A binder for this site on a Nudix hydrolase domain-containing protein faces a mixed surface: nonpolar side chains from strands and a helix lie among charged and hydrogen-bonding groups, which give up their water only at a cost. The binder here is a nanobody, and each chain is numbered sequentially, without an antibody numbering scheme. Every structure and every effect on binding is a computed judgment, not a measurement.

Target: MTEFDIGEFFIHGEARDVAGEFQAVIVLRAKPPLRSLSHHQVARDRWFKTAELAEAAAREAALALKQAVDQGALEP

Starting nanobody: QLQLVESGGGLVQAGGSMRLSCAASRNGDLDFVGWHRQAPGKQRELVAKIYDGVINYADSVKGRFTISRDNTKNTVYLQMNSLKVEDTAVYYCAAINVSDVKPYWGQGTQVTVSS

Computed backbone of the complex, before any changes:
Amino acid sequence: MTEFDIGEFFIHGEARDVAGEFQAVIVLRAKPPLRSLSHHQVARDRWFKTAELAEAAAREAALALKQAVDQGALEP
Amino acid sequence: QLQLVESGGGLVQAGGSMRLSCAASRNGDLDFVGWHRQAPGKQRELVAKIYDGVINYADSVKGRFTISRDNTKNTVYLQMNSLKVEDTAVYYCAAINVSDVKPYWGQGTQVTVSS
Repeated sequence: MTEFDIGEFFIHGEARDVAGEFQAVIVLRAKPPLRSLSHHQVARDRWFKTAELAEAAAREAALALKQAVDQGALEP
Repeated sequence: QLQLVESGGGLVQAGGSMRLSCAASRNGDLDFVGWHRQAPGKQRELVAKIYDGVINYADSVKGRFTISRDNTKNTVYLQMNSLKVEDTAVYYCAAINVSDVKPYWGQGTQVTVSS
């Protein structure tokens, strides 16, 4: 599992199985002392035939979120 | 497409208070929101953020500024108390919509703190 550090959270991508098709999902895991987990579907206009395809898309989105946090929305 | 509308800026005397608002065009678009500021001749800096419910502040504003979110109005606020001349800047709200992983910026609102 590849995790990215965005300060308050570790984030990673997962595949979610929905009736034999797969969704791409980003998981946000809060760092201690917080204990929250949240899931956000990404690439909502795409469906994936395999878990591997969904996970790859989710990993790409997680990296993009980290890059946006590090460079785009929060830095000059 | 997400649109951010900022309001609340203006002129205020040092020691005073002011509240900025950032309203989003869609419910749920405010999962990752930050307030930034840019003073003339300086780099833009993060002031406060609320990411998936977790709040952080720049050291220069801790104890004076409070970020909050009203989910019923899809709006994020920055309450600024004990304002200093050094707080003078254009304030921008920025959001990241997790679903499309794109940053969005407001147009900015001027805050001027006079002595």

Each step mutates the incumbent, the best design so far. Mutations always belong to the binder, and they carry forward only when the variant displaces the incumbent.

## Step 1

Binder D52 in CDR2 touches target F9 and L28 and hydrogen-bonds to target S38. In CDR3, V98 meets target H40, and P103 has no steady partner. Is D52L/V98I/P103L likely to harm binding?

No, a large benefit is predicted, and this becomes the incumbent. L52 contacts target F9, L28 and H40; I98 reaches target L28, H40 and L65; L103 meets target G72. Removing a charge from nonpolar surroundings and adding hydrocarbon probably helps, though no mutation is isolated.

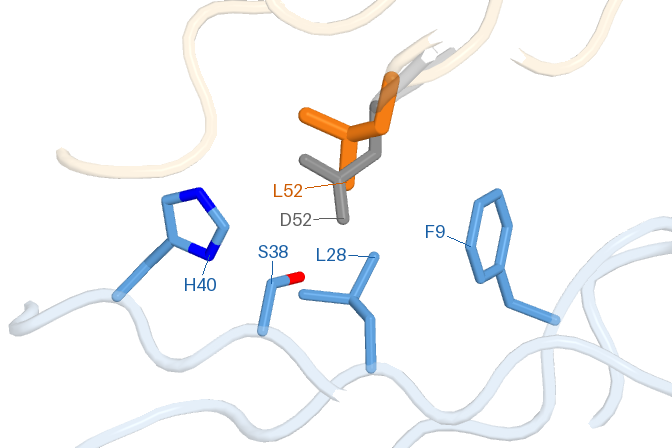
D52L beside target F9, L28, S38 and H40, with the old side chain gray, the new one orange and target residues blue. Here and below, any dashes link polar atoms that lie close in one sampled model; only those that persist from model to model count as bonds in the text.

## Step 2

Binder K49 forms a salt bridge with target E8, N56 hydrogen-bonds to it, and Y51 lies against target E8 and V69. How should K49V/Y51L/N56S rank against the incumbent?

Far below it, by prediction. No reliable pose emerges, so disruption of the polar cluster around target E8 is only a plausible cause.

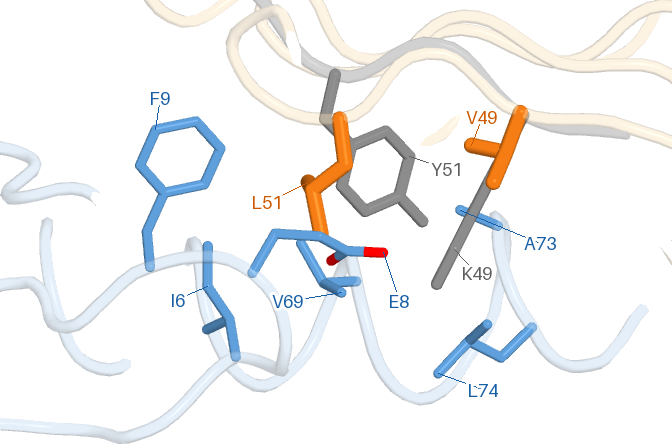
Y51L and K49V, overlaid on the earlier design's pose, near target E8, F9 and V69.

## Step 3

Binder F32 in CDR1 touches target I6, L28 and V69; L52 touches target F9, L28 and H40; G53 has no steady contact. Does F32L/L52G/G53E bind more tightly or loosely?

Neither: predicted affinity about matches the incumbent, which stays. L32 only grazes its neighbors, and G52 and E53 make no lasting contact. The contacts do not explain this tolerance.

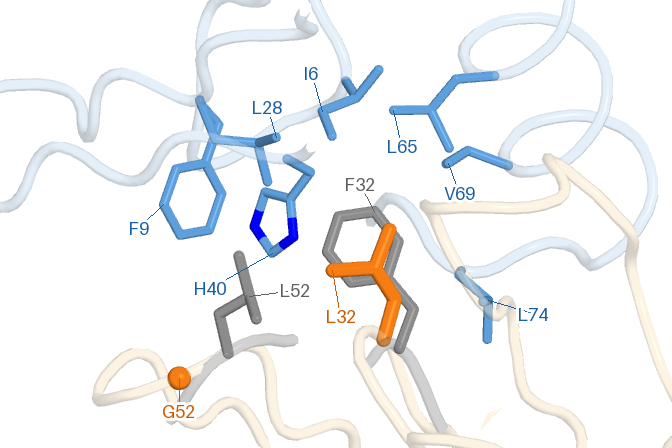
F32L and L52G with target I6, F9, L28, H40 and V69.

## Step 4

Binder Y51 rests on target E8 and V69, and L103 on target G72. Is Y51F/L103I likely to be harmful?

Yes, binding is predicted to weaken. F51 turns to target I6, F9 and L28, I103 skims target A68 and G72, and binder F32 loses its packing. Without its hydroxyl, ring 51 may compete for F32's patch.

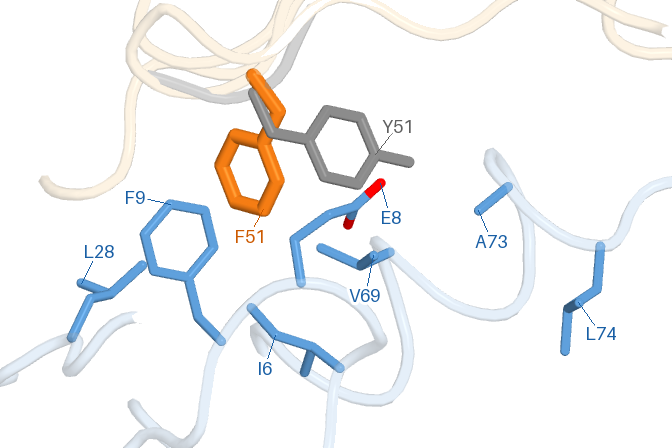
Y51F with target I6, E8, F9 and L28.

## Step 5

Binder V54 touches target E8 and F9, while Y51 and L103 sit as before. Where should Y51T/V54D/L103Y rank?

Far below the incumbent in computed binding, with no dependable pose. D54 might repel target E8, but the other mutations could matter as much.

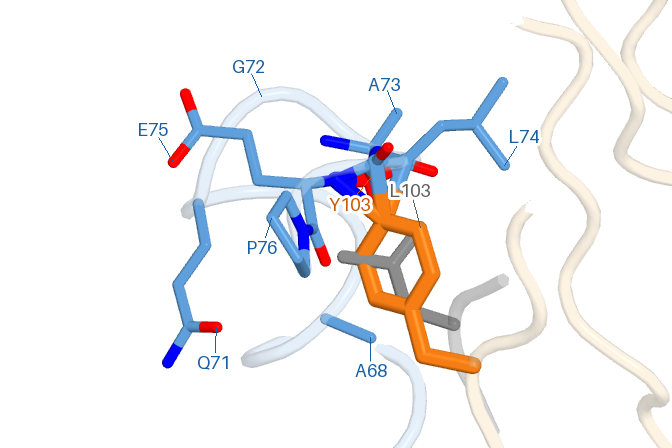
L103Y with target A68, Q71, G72 and A73.

## Step 6

Binder K49 pairs with target E8, V101 sits on target A64 and L65, and L103 on target G72. Is K49Y/V101I/L103H a tighter or looser binder?

Much looser, the prediction says. Its placement is uncertain; losing the charge pair or crowding the target helix are possible reasons.

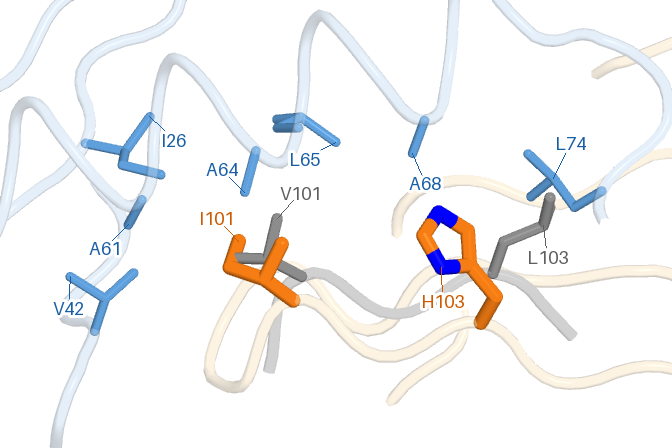
V101I and L103H with target A61, A64, L65 and A68.

## Step 7

Binder Y51 contacts target E8 and V69, I98 contacts target L28, H40 and L65, and S99 hydrogen-bonds to target R44. Is Y51K/I98H/S99Q likely to hurt?

Yes, the predicted harm is large. K51 gains a salt bridge to target E8 and a hydrogen bond to target I6's backbone, and Q99 leans on target R44. H98, however, leaves target L28 and L65. The new polar bonds apparently cannot repay the lost packing.

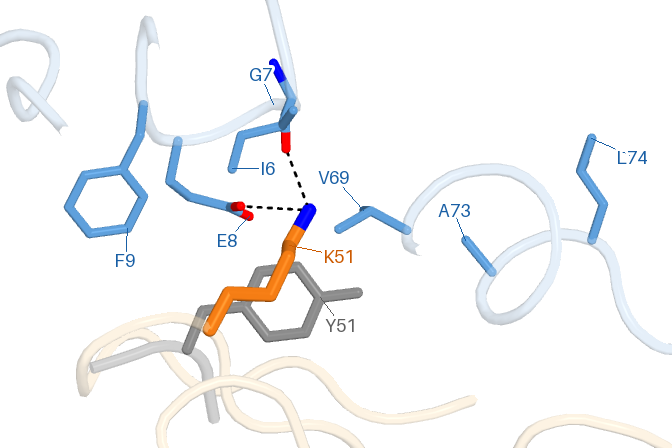
Y51K with target I6, E8 and V69.

## Step 8

Binder F32 covers target I6, L28 and V69, Y51 meets target E8 and V69, and L103 meets target G72. How should F32I/Y51L/L103E rank?

Below the incumbent, as modelled. I32 moves to target L74, L51 to target I6, F9 and L74, and E103 hydrogen-bonds to target A73's backbone. The rearrangement probably costs more than it gains: K49 loses its salt bridge, and I98 loses target L28 and L65.

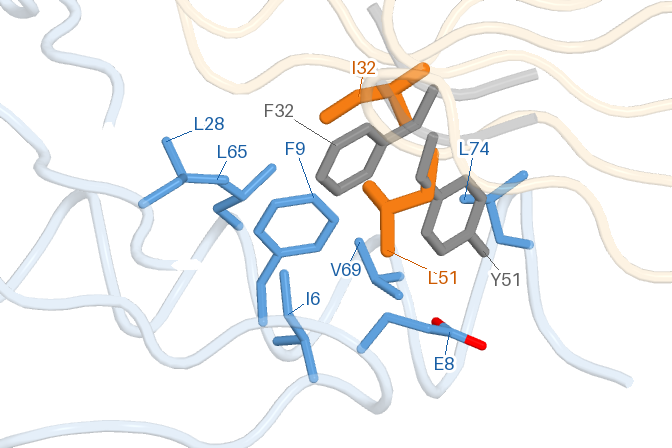
Y51L and F32I with target I6, F9, L28 and L74.

## Step 9

Binder I98 touches target L28, H40 and L65, while V101 and L103 line the target helix at A64, L65 and G72. Does I98T/V101L/L103R tighten or loosen binding?

It is expected to loosen it. T98 keeps only target H40, L101 meets target A61 and A64, and R103 hydrogen-bonds to target A68's backbone. The pose shifts and binder F32 loses target I6 and V69, suggesting that CDR3's fit affects the other loops.

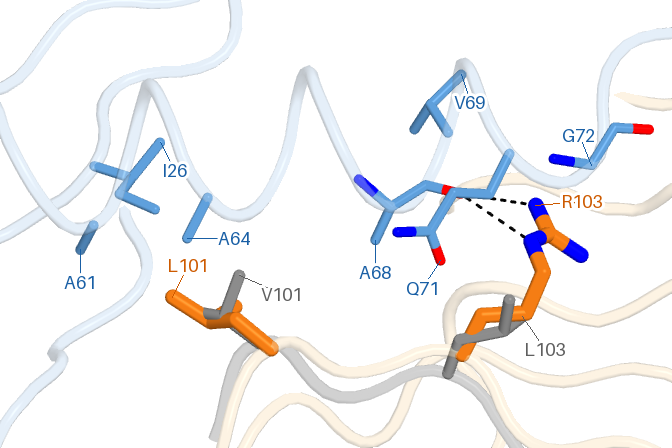
V101L and L103R with target A61, A64, A68 and G72.

## Step 10

Binder D29, N97 and D100 have no steady target contact. Is D29P/N97V/D100E likely to be harmful?

No, it is predicted to help, and it becomes the incumbent. The new residues also lack steady partners, and S99 loses its hydrogen bond to target R44. Contacts do not explain the gain; altered loop shape or stiffness might.

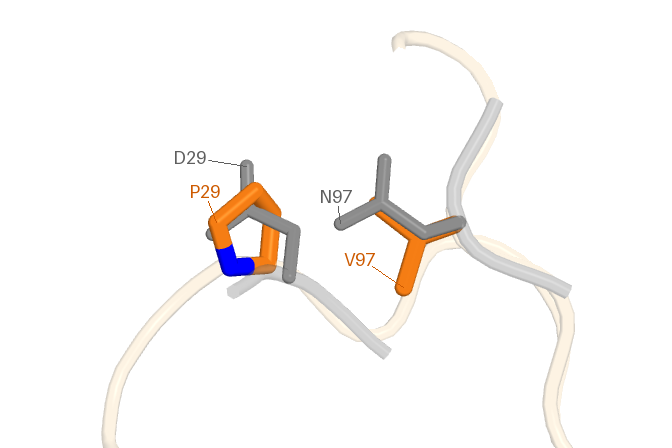
D29P and N97V, with no target residue near enough to draw.

## Step 11

Binder Y51 now only brushes target E8, F9 and V69, and K102 has no stable contact. Where should Y51L/K102R rank?

Below the incumbent in predicted binding. L51 settles on target F9, R102 stays unengaged, and binder K49 and I96 pick up target L74. Leucine may suit the surroundings of target E8 poorly, although K102R could contribute.

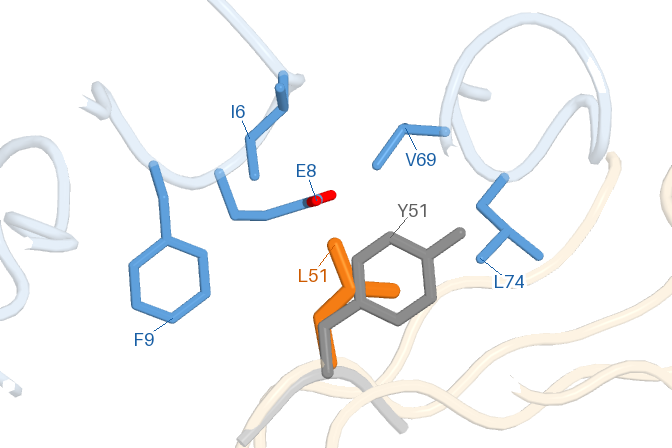
Y51L with target E8, F9, V69 and L74.

## Step 12

Neither binder G28 nor G53 holds a target contact. Is G28A/G53E a tighter or looser binder?

Tighter, by prediction, and both mutations carry forward. E53 hydrogen-bonds to target S36, F32 gains target F9, and Y51 regains target E8, though L52 loses target L28. The bond may help, but E53 forms none in step 3, so context or reduced glycine flexibility may matter too.

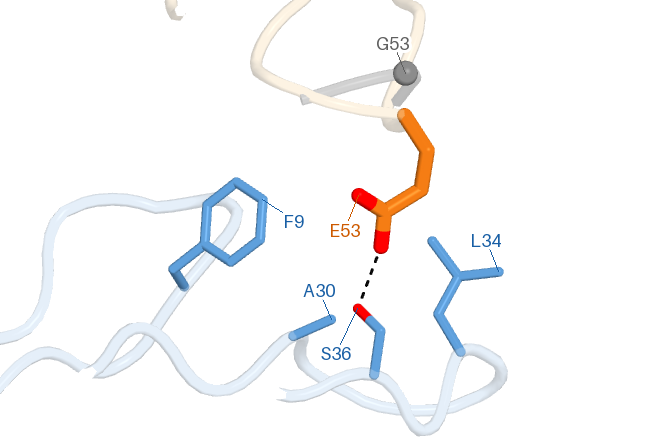
G53E with target F9, A30, L34 and S36.

## Step 13

Binder V54 touches target E8 and F9, I98 touches target L28, H40 and L65, and L103 now spans target Q71 and G72. Is V54Y/I98V/L103G likely to damage binding?

Yes, severely in the prediction. Y54 contacts target E8 and L34, V98 falls short of target L28, and G103 merely grazes target L74. Trimming CDR3 probably removes useful nonpolar packing.

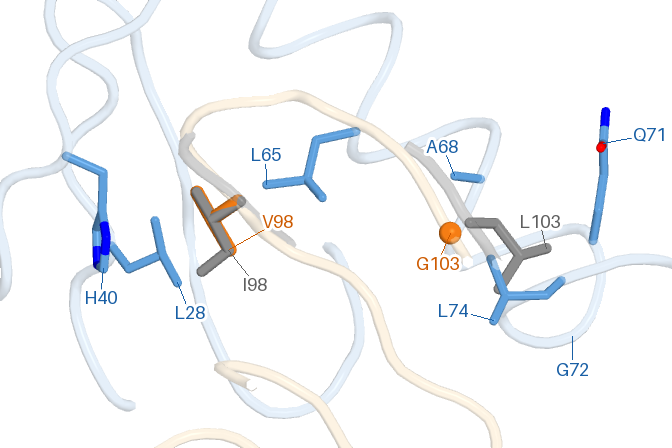
I98V and L103G with target L28, H40, L65, Q71 and G72.

## Step 14

Binder Y51 rests on target E8, E53 bonds to target S36, and V54 touches target E8 and F9. How should Y51Q/E53G/V54I rank?

About level in computed binding, so the incumbent stays. Q51 makes only glancing contact, the bond to target S36 and K49's salt bridge disappear, and I54 adds target L34. Either the extra packing compensates or those polar bonds contribute little.

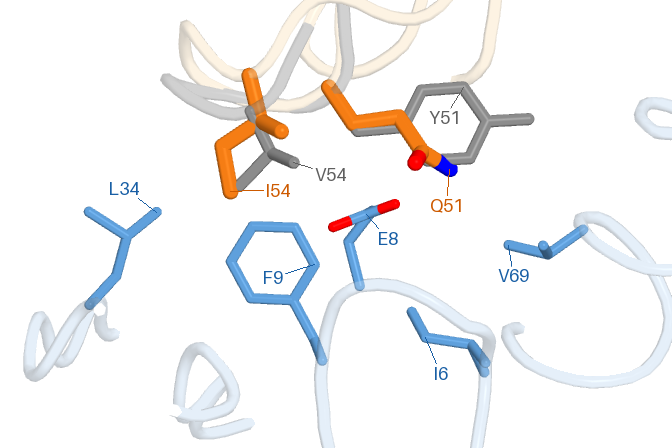
V54I and Y51Q with target E8, F9, L34 and V69.

## Step 15

Binder K49 pairs with target E8, and I96 lies on target A68 and V69. Does K49Y/I96Y bind more tightly or loosely?

More loosely, as modelled. Y49 hydrogen-bonds to target E8 and Y96 to target L65's backbone, but binder Y51 and N56 let go of E8, and binder H36 loses its bond to target G72. The bulky rings may unsettle their neighbors.

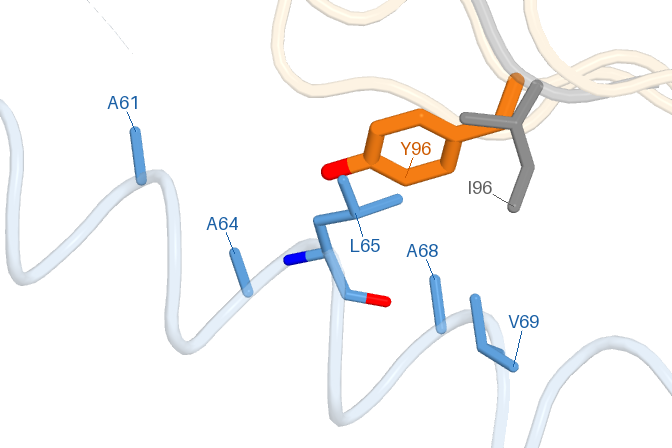
I96Y with target L65, A68 and V69.

## Step 16

Binder L52 touches target F9, I98 touches target L28, H40 and L65, and S99 skims target Q41 through R44. Is L52Y/I98V/S99Y likely to be harmful?

Yes, weaker binding is expected. Y52 adds target L28 and a hydrogen bond to target H40, and Y99 lies on target R44. V98 again misses target L28, and binder Y51 and N56 lose target E8, which may outweigh those gains.

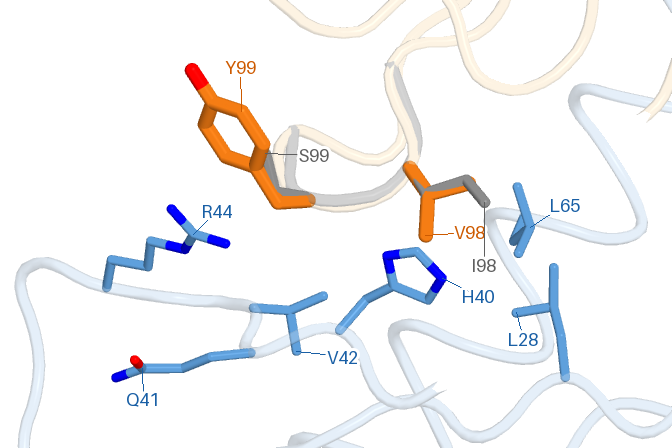
I98V and S99Y with target L28, H40, R44 and L65.

## Step 17

Binder D31 grazes target H40, L52 touches target F9, and L103 covers target Q71 and G72. Where should D31N/L52G/L103E rank?

Far below the incumbent, by prediction. N31 still grazes target H40, G52 has no steady partner, and E103 hydrogen-bonds to target A73's backbone. Since step 3 tolerates L52G, suspicion falls on trading L103's packing for a charge, though the backgrounds differ.

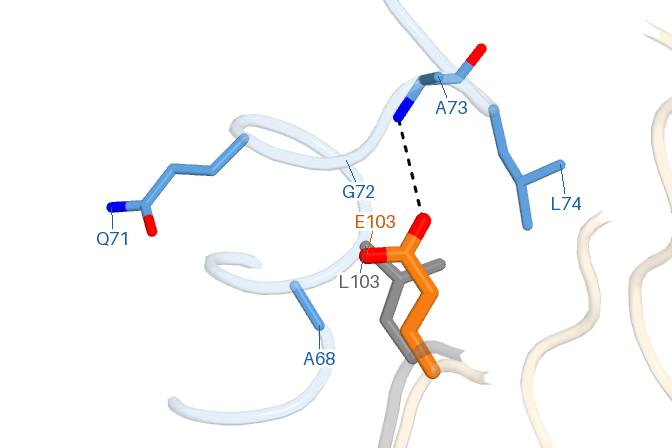
L103E with target Q71, G72 and A73.

## What the target wants

The best design comes from step 12 and is predicted to bind far better than the start. It carries G28A/D29P/D52L/G53E/N97V/V98I/D100E/P103L.

Final nanobody: QLQLVESGGGLVQAGGSMRLSCAASRNAPLDFVGWHRQAPGKQRELVAKIYLEVINYADSVKGRFTISRDNTKNTVYLQMNSLKVEDTAVYYCAAIVISEVKLYWGQGTQVTVSS

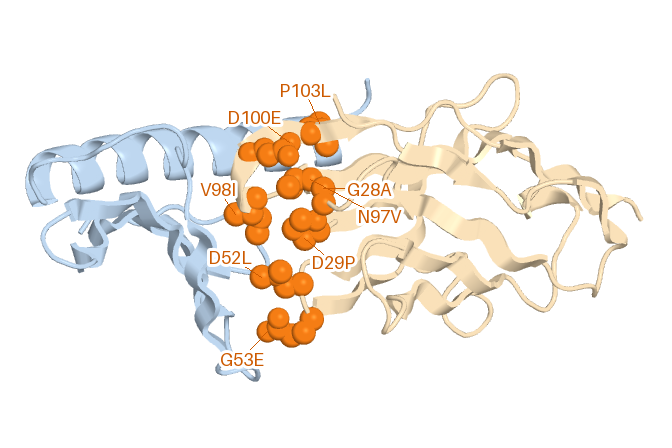
The final complex, with the target pale blue, the binder pale orange and side chains that differ from the start as orange spheres.

The predictions favor aliphatic side chains in CDR3: I98 bridging target L28, H40 and L65, with I96, V101 and L103 along the target helix. Every variant replacing I98 or L103 fares worse, though always alongside other mutations. Binder F32, L52 and V54 cover the nonpolar patch around target F9, where some substitutions are tolerated.

Around target E8, the predictions favor keeping binder K49, Y51 and N56. Glutamine at 51 appears in a level variant, whereas leucine and phenylalanine appear only in losing ones. Binder E53's bond to target S36 looks optional, and loop residues outside the contact surface can matter.

The predictions argue against shrinking or polarizing positions 98 and 103, putting tyrosine at 49 or 96, and buying new hydrogen bonds at the expense of nonpolar packing.